An arginine on one strand of the target sat in mixed company, at a site that also held acidic side chains and a hydrophobic patch of phenylalanines and prolines. The target was an aldehyde-activating protein from Alphaproteobacteria, possibly just one domain of it, and its partner was an 80-residue minibinder. Every structure and outcome I describe was predicted by a model, and none was measured.

The target sequence: MPKLSGQCLCGNIAFSTDTEILRAANCHCADCRGATGAAFATLLTVDEDALTITGTPKAYGHKADSGADMEKLFCPDCGSQMFARNSNRPGTLSIRAGVIEQTDEVKPAFNLFGDSKIASTPLDPDLPLFDRMPG

The starting binder: DLVMRILAGGYSDDQKATKMEEAISGFKALLKKLDAIVASGKDTDDTLALRAKTKADIVAHEFYLPQTQYRVRKARKAAQ

In silico complex, binder last:
Amino acid sequence: MPKLSGQCLCGNIAFSTDTEILRAANCHCADCRGATGAAFATLLTVDEDALTITGTPKAYGHKADSGADMEKLFCPDCGSQMFARNSNRPGTLSIRAGVIEQTDEVKPAFNLFGDSKIASTPLDPDLPLFDRMPG
Amino acid sequence: DLVMRILAGGYSDDQKATKMEEAISGFKALLKKLDAIVASGKDTDDTLALRAKTKADIVAHEFYLPQTQYRVRKARKAAQ
Repeated sequence: MPKLSGQCLCGNIAFSTDTEILRAANCHCADCRGATGAAFATLLTVDEDALTITGTPKAYGHKADSGADMEKLFCPDCGSQMFARNSNRPGTLSIRAGVIEQTDEVKPAFNLFGDSKIASTPLDPDLPLFDRMPG
Repeated sequence: DLVMRILAGGYSDDQKATKMEEAISGFKALLKKLDAIVASGKDTDDTLALRAKTKADIVAHEFYLPQTQYRVRKARKAAQ
């Protein structure tokens, strides 16, 4: 059984990987909220070379406030937002927790972009909350 | 702030990981001392401010360290 696997709502796009999770975070930024329609996104970042994807995600490209080139990857058949790519972190891909079957592996360690958080969104008080990125 | 200087410096990934590990170790030792001061009731506003900053510095380094360590391991494997 792979460490992480999943599929879009319709099943046309699937992924699997055994690689380590490089970062797990909740992102409250406006771009993540707008891309998904959710109050926040939980993202697990992995080495893209170690991720097997079947099917063909469509990419929506845009600029982040940082100037980074962003890609939001989704199923063109059902609309499921599945992955994100950030040019500031080349060679990595973030997997949206909502499509991960191994729910016990979803362990965000940080809350990012608290400045953009919906006020009513509950927070785990044990996790650090940053106004933007750490540092 | 320190983590950004480490990341922006002209260091190899090996050096960045080592510097982040050393920073985390130093901040954790400092935090332990600051926690003891607070627990004894001898804290000041300066002590509380330093404690908060020290915690934030630890978390910031812990945020970036794993992906730096991964790049080091990946580069070593590719060289074999």

That arginine was R23, and the binder faced it with its third helix. Each variant was made from the best design so far, which I call the parent, and compared with it. Swaps were always in the binder.

## Positions 4 and 73

The predicted effect on binding of M to R at position 4, together with R to W at position 73, was negative. In the parent, M4 on the first helix rested against the target's G135, and R73 on the third formed a salt bridge with the target's E20. The variant could not be placed reliably, so I couldn't tell which swap mattered.

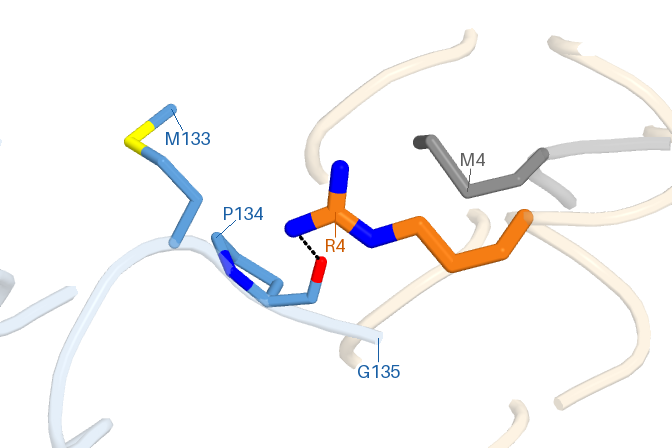
M to R at position 4, with the old side chain in gray, the new one in orange, and the target's M133, P134 and G135 in blue. The close-ups each come from a single predicted structure, whose polar contacts are dashed; the text counts only contacts that most of the models share.

## Positions 59 and 70

For the binder in complex with the target, V to F at position 59 plus Y to A at position 70 was computed to reduce affinity. V59 had nestled against the target's F110, P128 and F130. Y70 had lain against the target's E20, L22 and D47, hydrogen bonding to the last. No convincing pose emerged, but crowding at 59 and lost contact at 70 were both plausible causes.

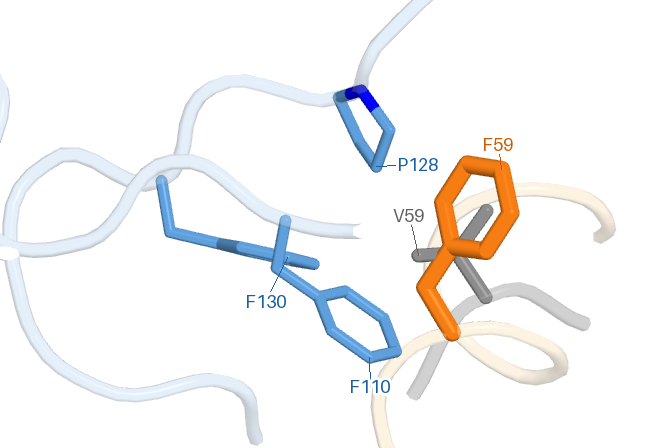
V to F at position 59, beside the target's F110, P128 and F130.

## Positions 60 and 73

If I had to sum up the prediction for A to D at position 60 and R to D at position 73 in a word, it'd be neutral. A60 had touched the target's P134 and R73 had paired with its E20, whereas neither aspartate found a lasting partner. The binder sat differently, though, so the tie said little about those contacts in the original pose. The parent stayed.

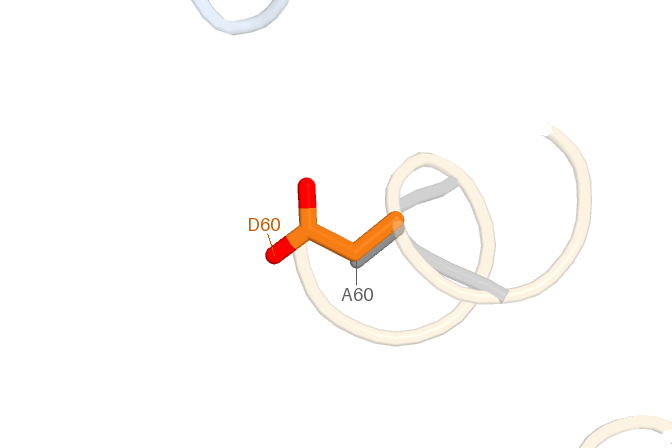
A to D at position 60, with the old binder laid onto the new pose and no target residue near enough to draw.

## Positions 60 and 63

With A to Q at position 60 and F to Y at position 63, the modelled bond with the target was far weaker than in the parent. F63 had sat among the target's R23, F110, L112, M133 and P134, and the binder's A60 shared that proline. Both swaps brought larger, more polar groups to a mostly hydrophobic surface, which may be why the variant found no clear seat.

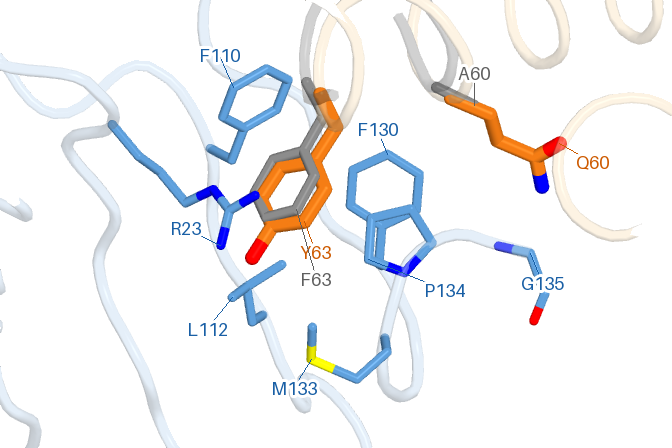
F to Y at position 63 and A to Q at position 60, near the target's R23, F110, M133 and P134.

## Positions 64 and 74

Due to Y to F at position 64 and K to R at position 74, the predicted interaction was badly undermined. Y64 had leaned on the target's P134 and hydrogen bonded to its backbone, while K74 formed salt bridges with the target's D47 and D49. These conservative swaps removed a hydroxyl and reshaped a positive charge. Without a trustworthy pose, either could have been responsible.

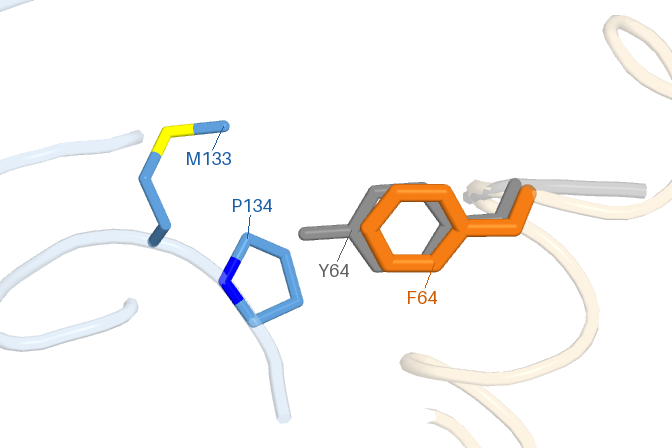
Y to F at position 64, with the variant laid onto the parent's pose beside the target's M133 and P134.

## Position 63

F to Y at position 63, on its own, was expected to render the binder less potent than the parent at binding the target. A single added hydroxyl left the pose uncertain. I inferred that, in this pose, the surface around the target's F110 and M133 preferred a plain ring, since burying a hydroxyl without a partner is costly.

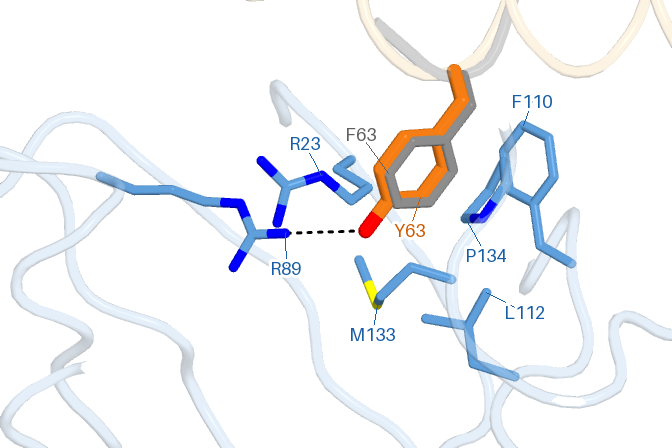
F to Y at position 63, among the target's R23, R89, F110, L112, M133 and P134.

## Positions 59 and 63

The computed effect of V to K at position 59 with F to Y at position 63 was strongly negative. Again the binder had no dependable placement, and the drop exceeded that for the tyrosine alone. The lysine probably added a penalty by bringing charge to where valine had met the target's F110, P128 and F130.

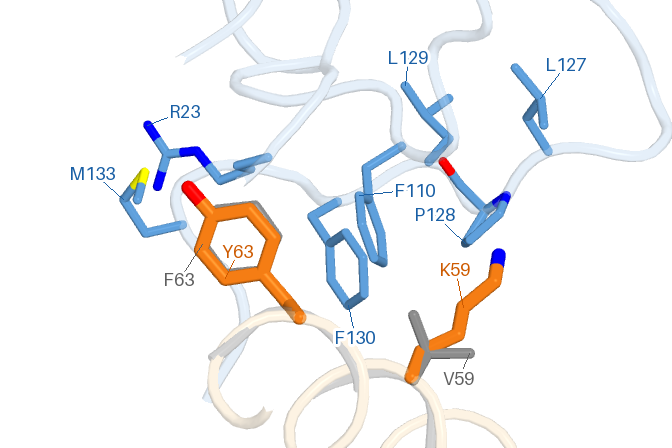
F to Y at position 63 and V to K at position 59, laid onto the parent's pose near the target's R23, F110, P128 and F130.

## Positions 66 and 71

In the modelled complex, P to S at position 66 with R to L at position 71 was an affinity-enhancing change. P66 had only grazed the target's L22, but serine hydrogen bonded to its R23. R71 had lacked a steady partner, and leucine brushed the target's P90. Elsewhere, the binder's A56 and A60 gained contact with the target's F130, and F63 traded the target's L112 for its R89.

Proline disrupts a helix's backbone hydrogen bonds, so removing it may have helped the third helix settle, although neither swap was tested alone. This variant became the parent.

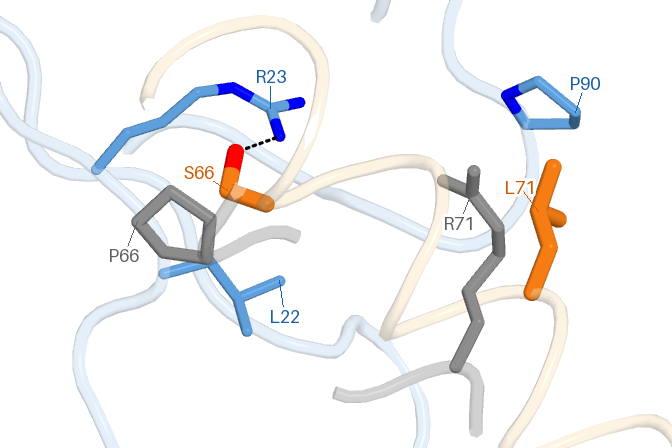
P to S at position 66 and R to L at position 71, with the target's L22, R23 and P90.

## Position 1

My one word for the prediction on D to S at position 1 was better. The aspartate, in a loop at the binder's tip, had pressed against the target's G135, which serine hardly reached. The contacts did not explain the gain. S1 was carried forward.

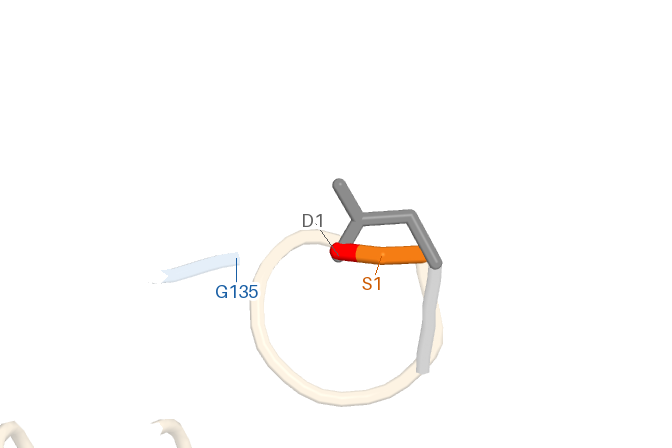
D to S at position 1, next to the target's G135.

## Positions 60 and 63 again

With A to Q at position 60 and F to D at position 63, the predicted bond was about as strong as in the parent. Glutamine gave up the alanine's contacts with the target's F130 and P134. Aspartate lost the ring's contacts with the target's R89, M133 and P134, but still touched its F110 and made a salt bridge to its R23. The pose changed, and that charge pairing may have offset the lost packing. Neither swap was kept.

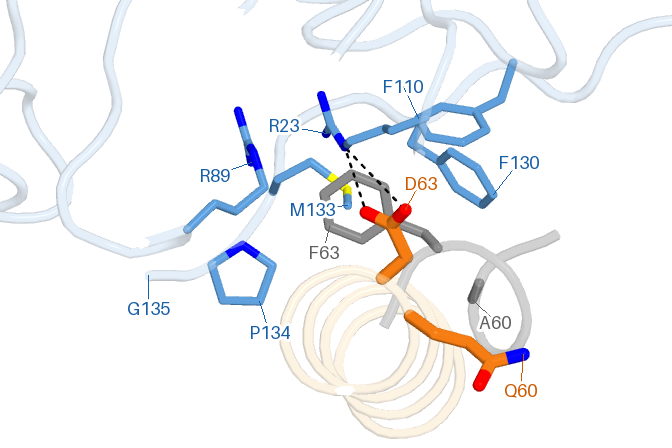
F to D at position 63 and A to Q at position 60, with the target's R23, F110, F130 and P134.

## Positions 1 and 67

Due to S to N at position 1 and Q to K at position 67, the modelled interaction was severely undermined. S1 had only skimmed the target's G135. Q67, however, had hydrogen bonded to the target's R23 and P90 backbone and lain against its R89. I suspected repulsion between the lysine and those arginines, but the swaps came together and gave no reliable pose.

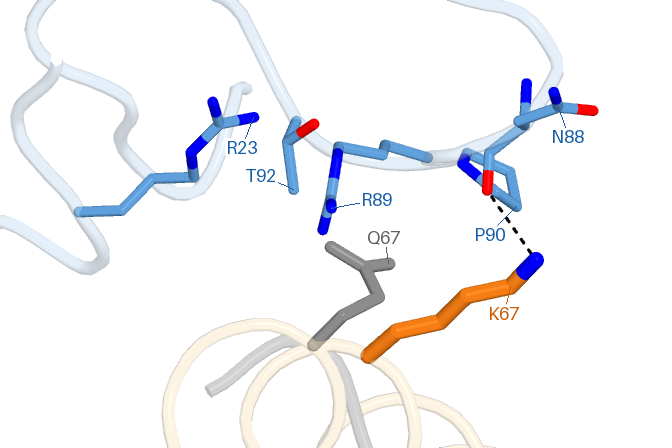
Q to K at position 67, near the target's R23, R89 and P90.

## Positions 67 and 70

Q to D at position 67 and Y to L at position 70 were predicted to render the binder far more potent at binding the target. In place of glutamine's hydrogen bonds, aspartate formed salt bridges with the target's R23 and R89. Y70 had spread across the target's L22, D47, G91 and T92, hydrogen bonding to D47 and the G91 backbone. Leucine kept only the packing against D47 and G91.

A negative charge between arginines was an appealing explanation, but I couldn't separate its share from the leucine's. Both swaps entered the parent.

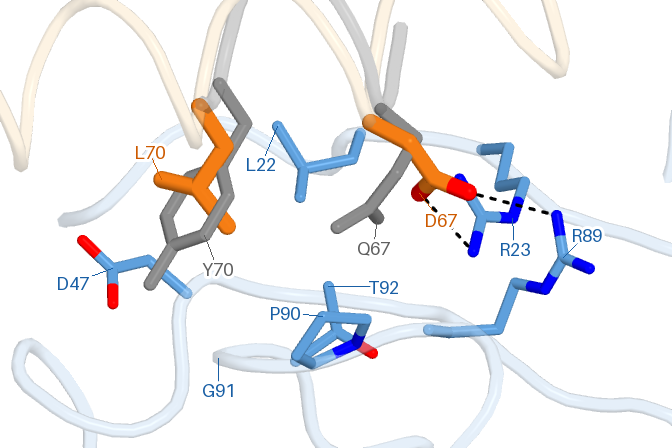
Y to L at position 70 and Q to D at position 67, with the target's R23, D47, R89 and G91.

## Positions 56 and 59

The expected effect on binding of A to L at position 56 with V to M at position 59 was negative. Both residues kept their contacts, with leucine now also reaching the target's P128 and methionine its A109. Farther along, though, the binder's L70 left the target's G91. Extra bulk at one end of the interface may have shifted the helix at the other.

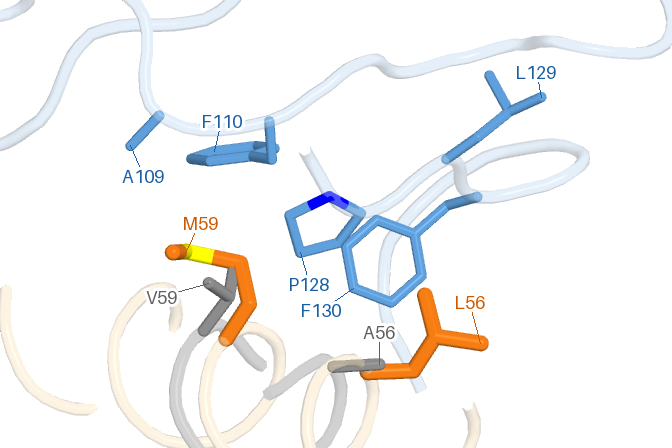
V to M at position 59 and A to L at position 56, with the target's A109, F110, P128 and F130.

## Positions 60 and 67

For the bound complex, A to E at position 60 plus D to E at position 67 was a predicted affinity-reducing change. E60 left the target's F130, stayed on its P134 and hydrogen bonded to its G135 backbone. E67 retained the salt bridges to the target's R23 and R89, while L70 lost the target's G91. The longer side chains may have fitted less well despite their polar contacts.

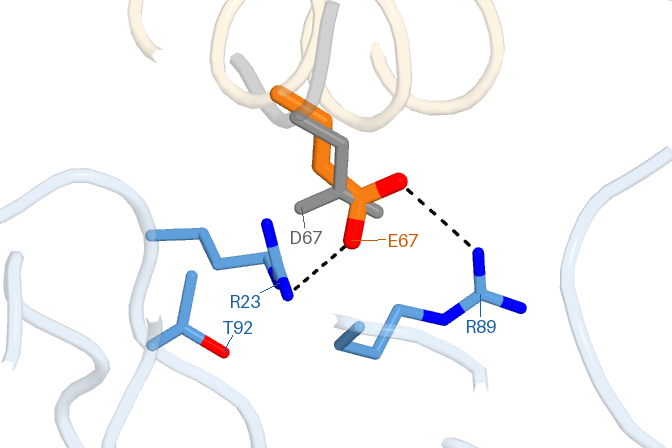
D to E at position 67, with the target's R23, R89 and T92.

## Position 70

Summed up in a word, the computed result of L to R at position 70 was worse. Where leucine had simply packed, arginine made a salt bridge to the target's D47, hydrogen bonded to its P90 and G91 backbone and touched its T92. But the binder's K74 lost its salt bridges to the target's D47 and D49, and R73 lost the target's E20. The new arginine seemed to compete with a neighbor for the same acid.

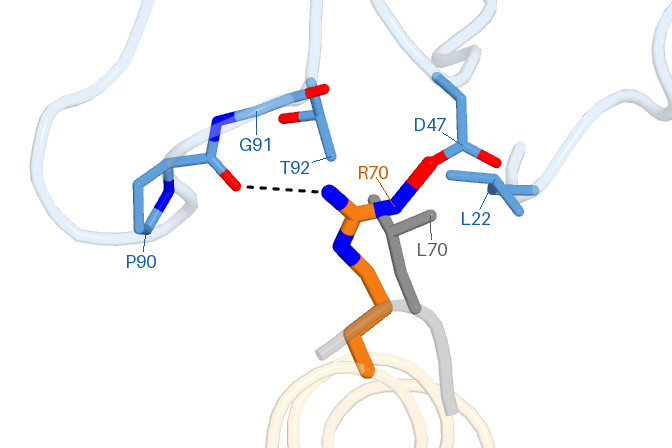
L to R at position 70, among the target's L22, D47, P90, G91 and T92.

## Positions 3 and 66

With V to H at position 3 and S to E at position 66, the modelled bond was much weaker than in the parent. Position 3 remained at the fringe. Glutamate lost serine's hydrogen bond to the target's R23 and scarcely met its L22, while the binder's M4, A60 and L70 all lost contacts. A nearby arginine did not guarantee a salt bridge, perhaps because this spot suited a shorter side chain.

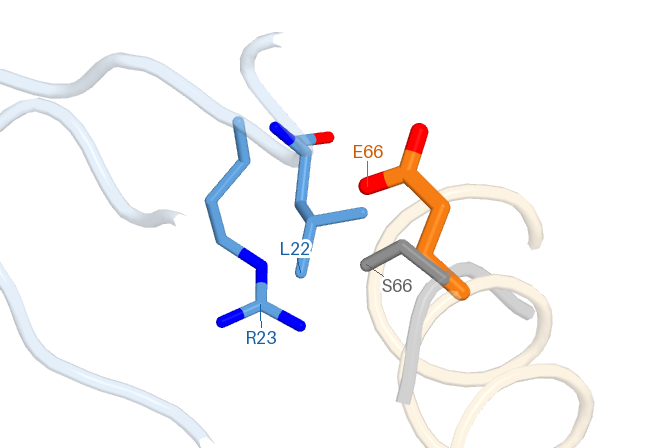
S to E at position 66, beside the target's L22 and R23.

## Positions 56 and 74

Due to A to L at position 56 and K to Y at position 74, the computed interaction was greatly undermined. Leucine again added contact with the target's P128. Tyrosine rested on the target's P90, abandoning the salt bridges to its D47 and D49. The binder's S66 also lost its hydrogen bond, and F63 parted from the target's R89. The missing positive charge was my main suspect.

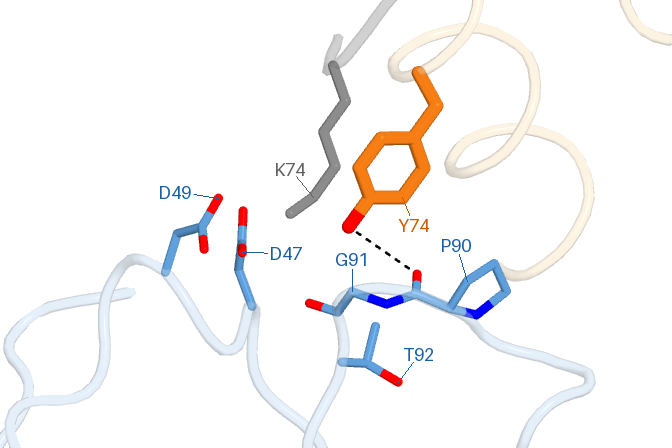
K to Y at position 74, with the target's D47, D49 and P90.

## Position 74

K to N at position 74 was predicted to leave the binder less potent than the parent at binding the target. The short, neutral asparagine just grazed the target's P90, and the salt bridges to its D47 and D49 vanished. The binder's S66 hydrogen bond and R73 salt bridge went too, as did L70's contact with the target's D47. This lone swap suggested that the lysine helped hold that whole stretch of helix in place.

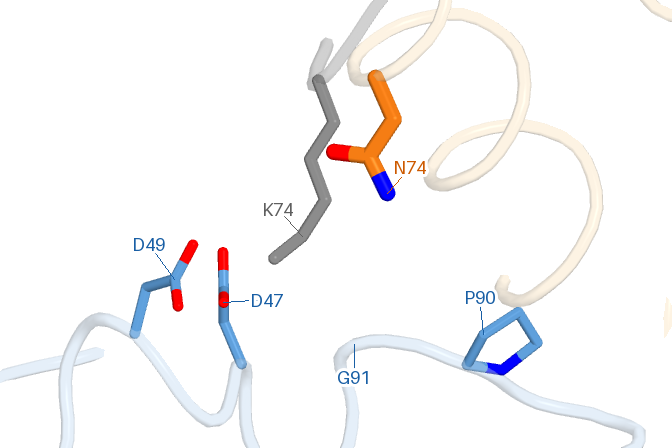
K to N at position 74, with the target's D47, D49, P90 and G91.

## What the predictions favored

The best design overall was the variant that introduced D67 and L70, and it also carried S1, S66 and L71. Its predicted binding was far better than the start's, and its interface was modelled with confidence.

Its sequence: SLVMRILAGGYSDDQKATKMEEAISGFKALLKKLDAIVASGKDTDDTLALRAKTKADIVAHEFYLSDTQLLVRKARKAAQ

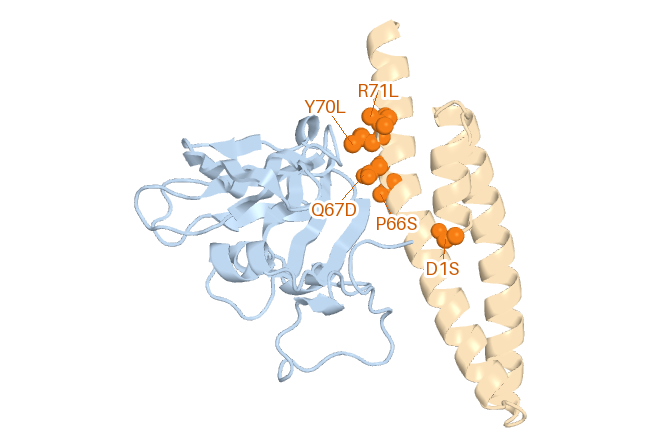
The whole final complex, with the target in pale blue, the binder in pale orange, and side chains that differ from the start as orange spheres.

The predictions favored a helix that matched three neighboring regions of the target. Against the hydrophobic patch of F110, P128, F130, M133 and P134, they favored the binder's compact A56, V59 and A60 and the plain ring of F63, with Y64 bonding to the target's backbone and M4 covering its end. Variants with more bulk here generally fared worse, and those with aspartate at 60 or 63 only broke even, in different poses.

At the target's R23 and R89, they favored a small hydrogen-bonding residue at binder position 66 and a short acid at 67. Designs with proline or glutamate at 66, or lysine or glutamate at 67, did less well, though each comparison involved another swap.

Toward the target's acidic E20, D47 and D49, they favored leucine at binder position 70 and positive charges at 73 and 74, with the clearest evidence for lysine at 74. They argued against removing that charge, and against side chains that gained contacts of their own at the expense of their neighbors'.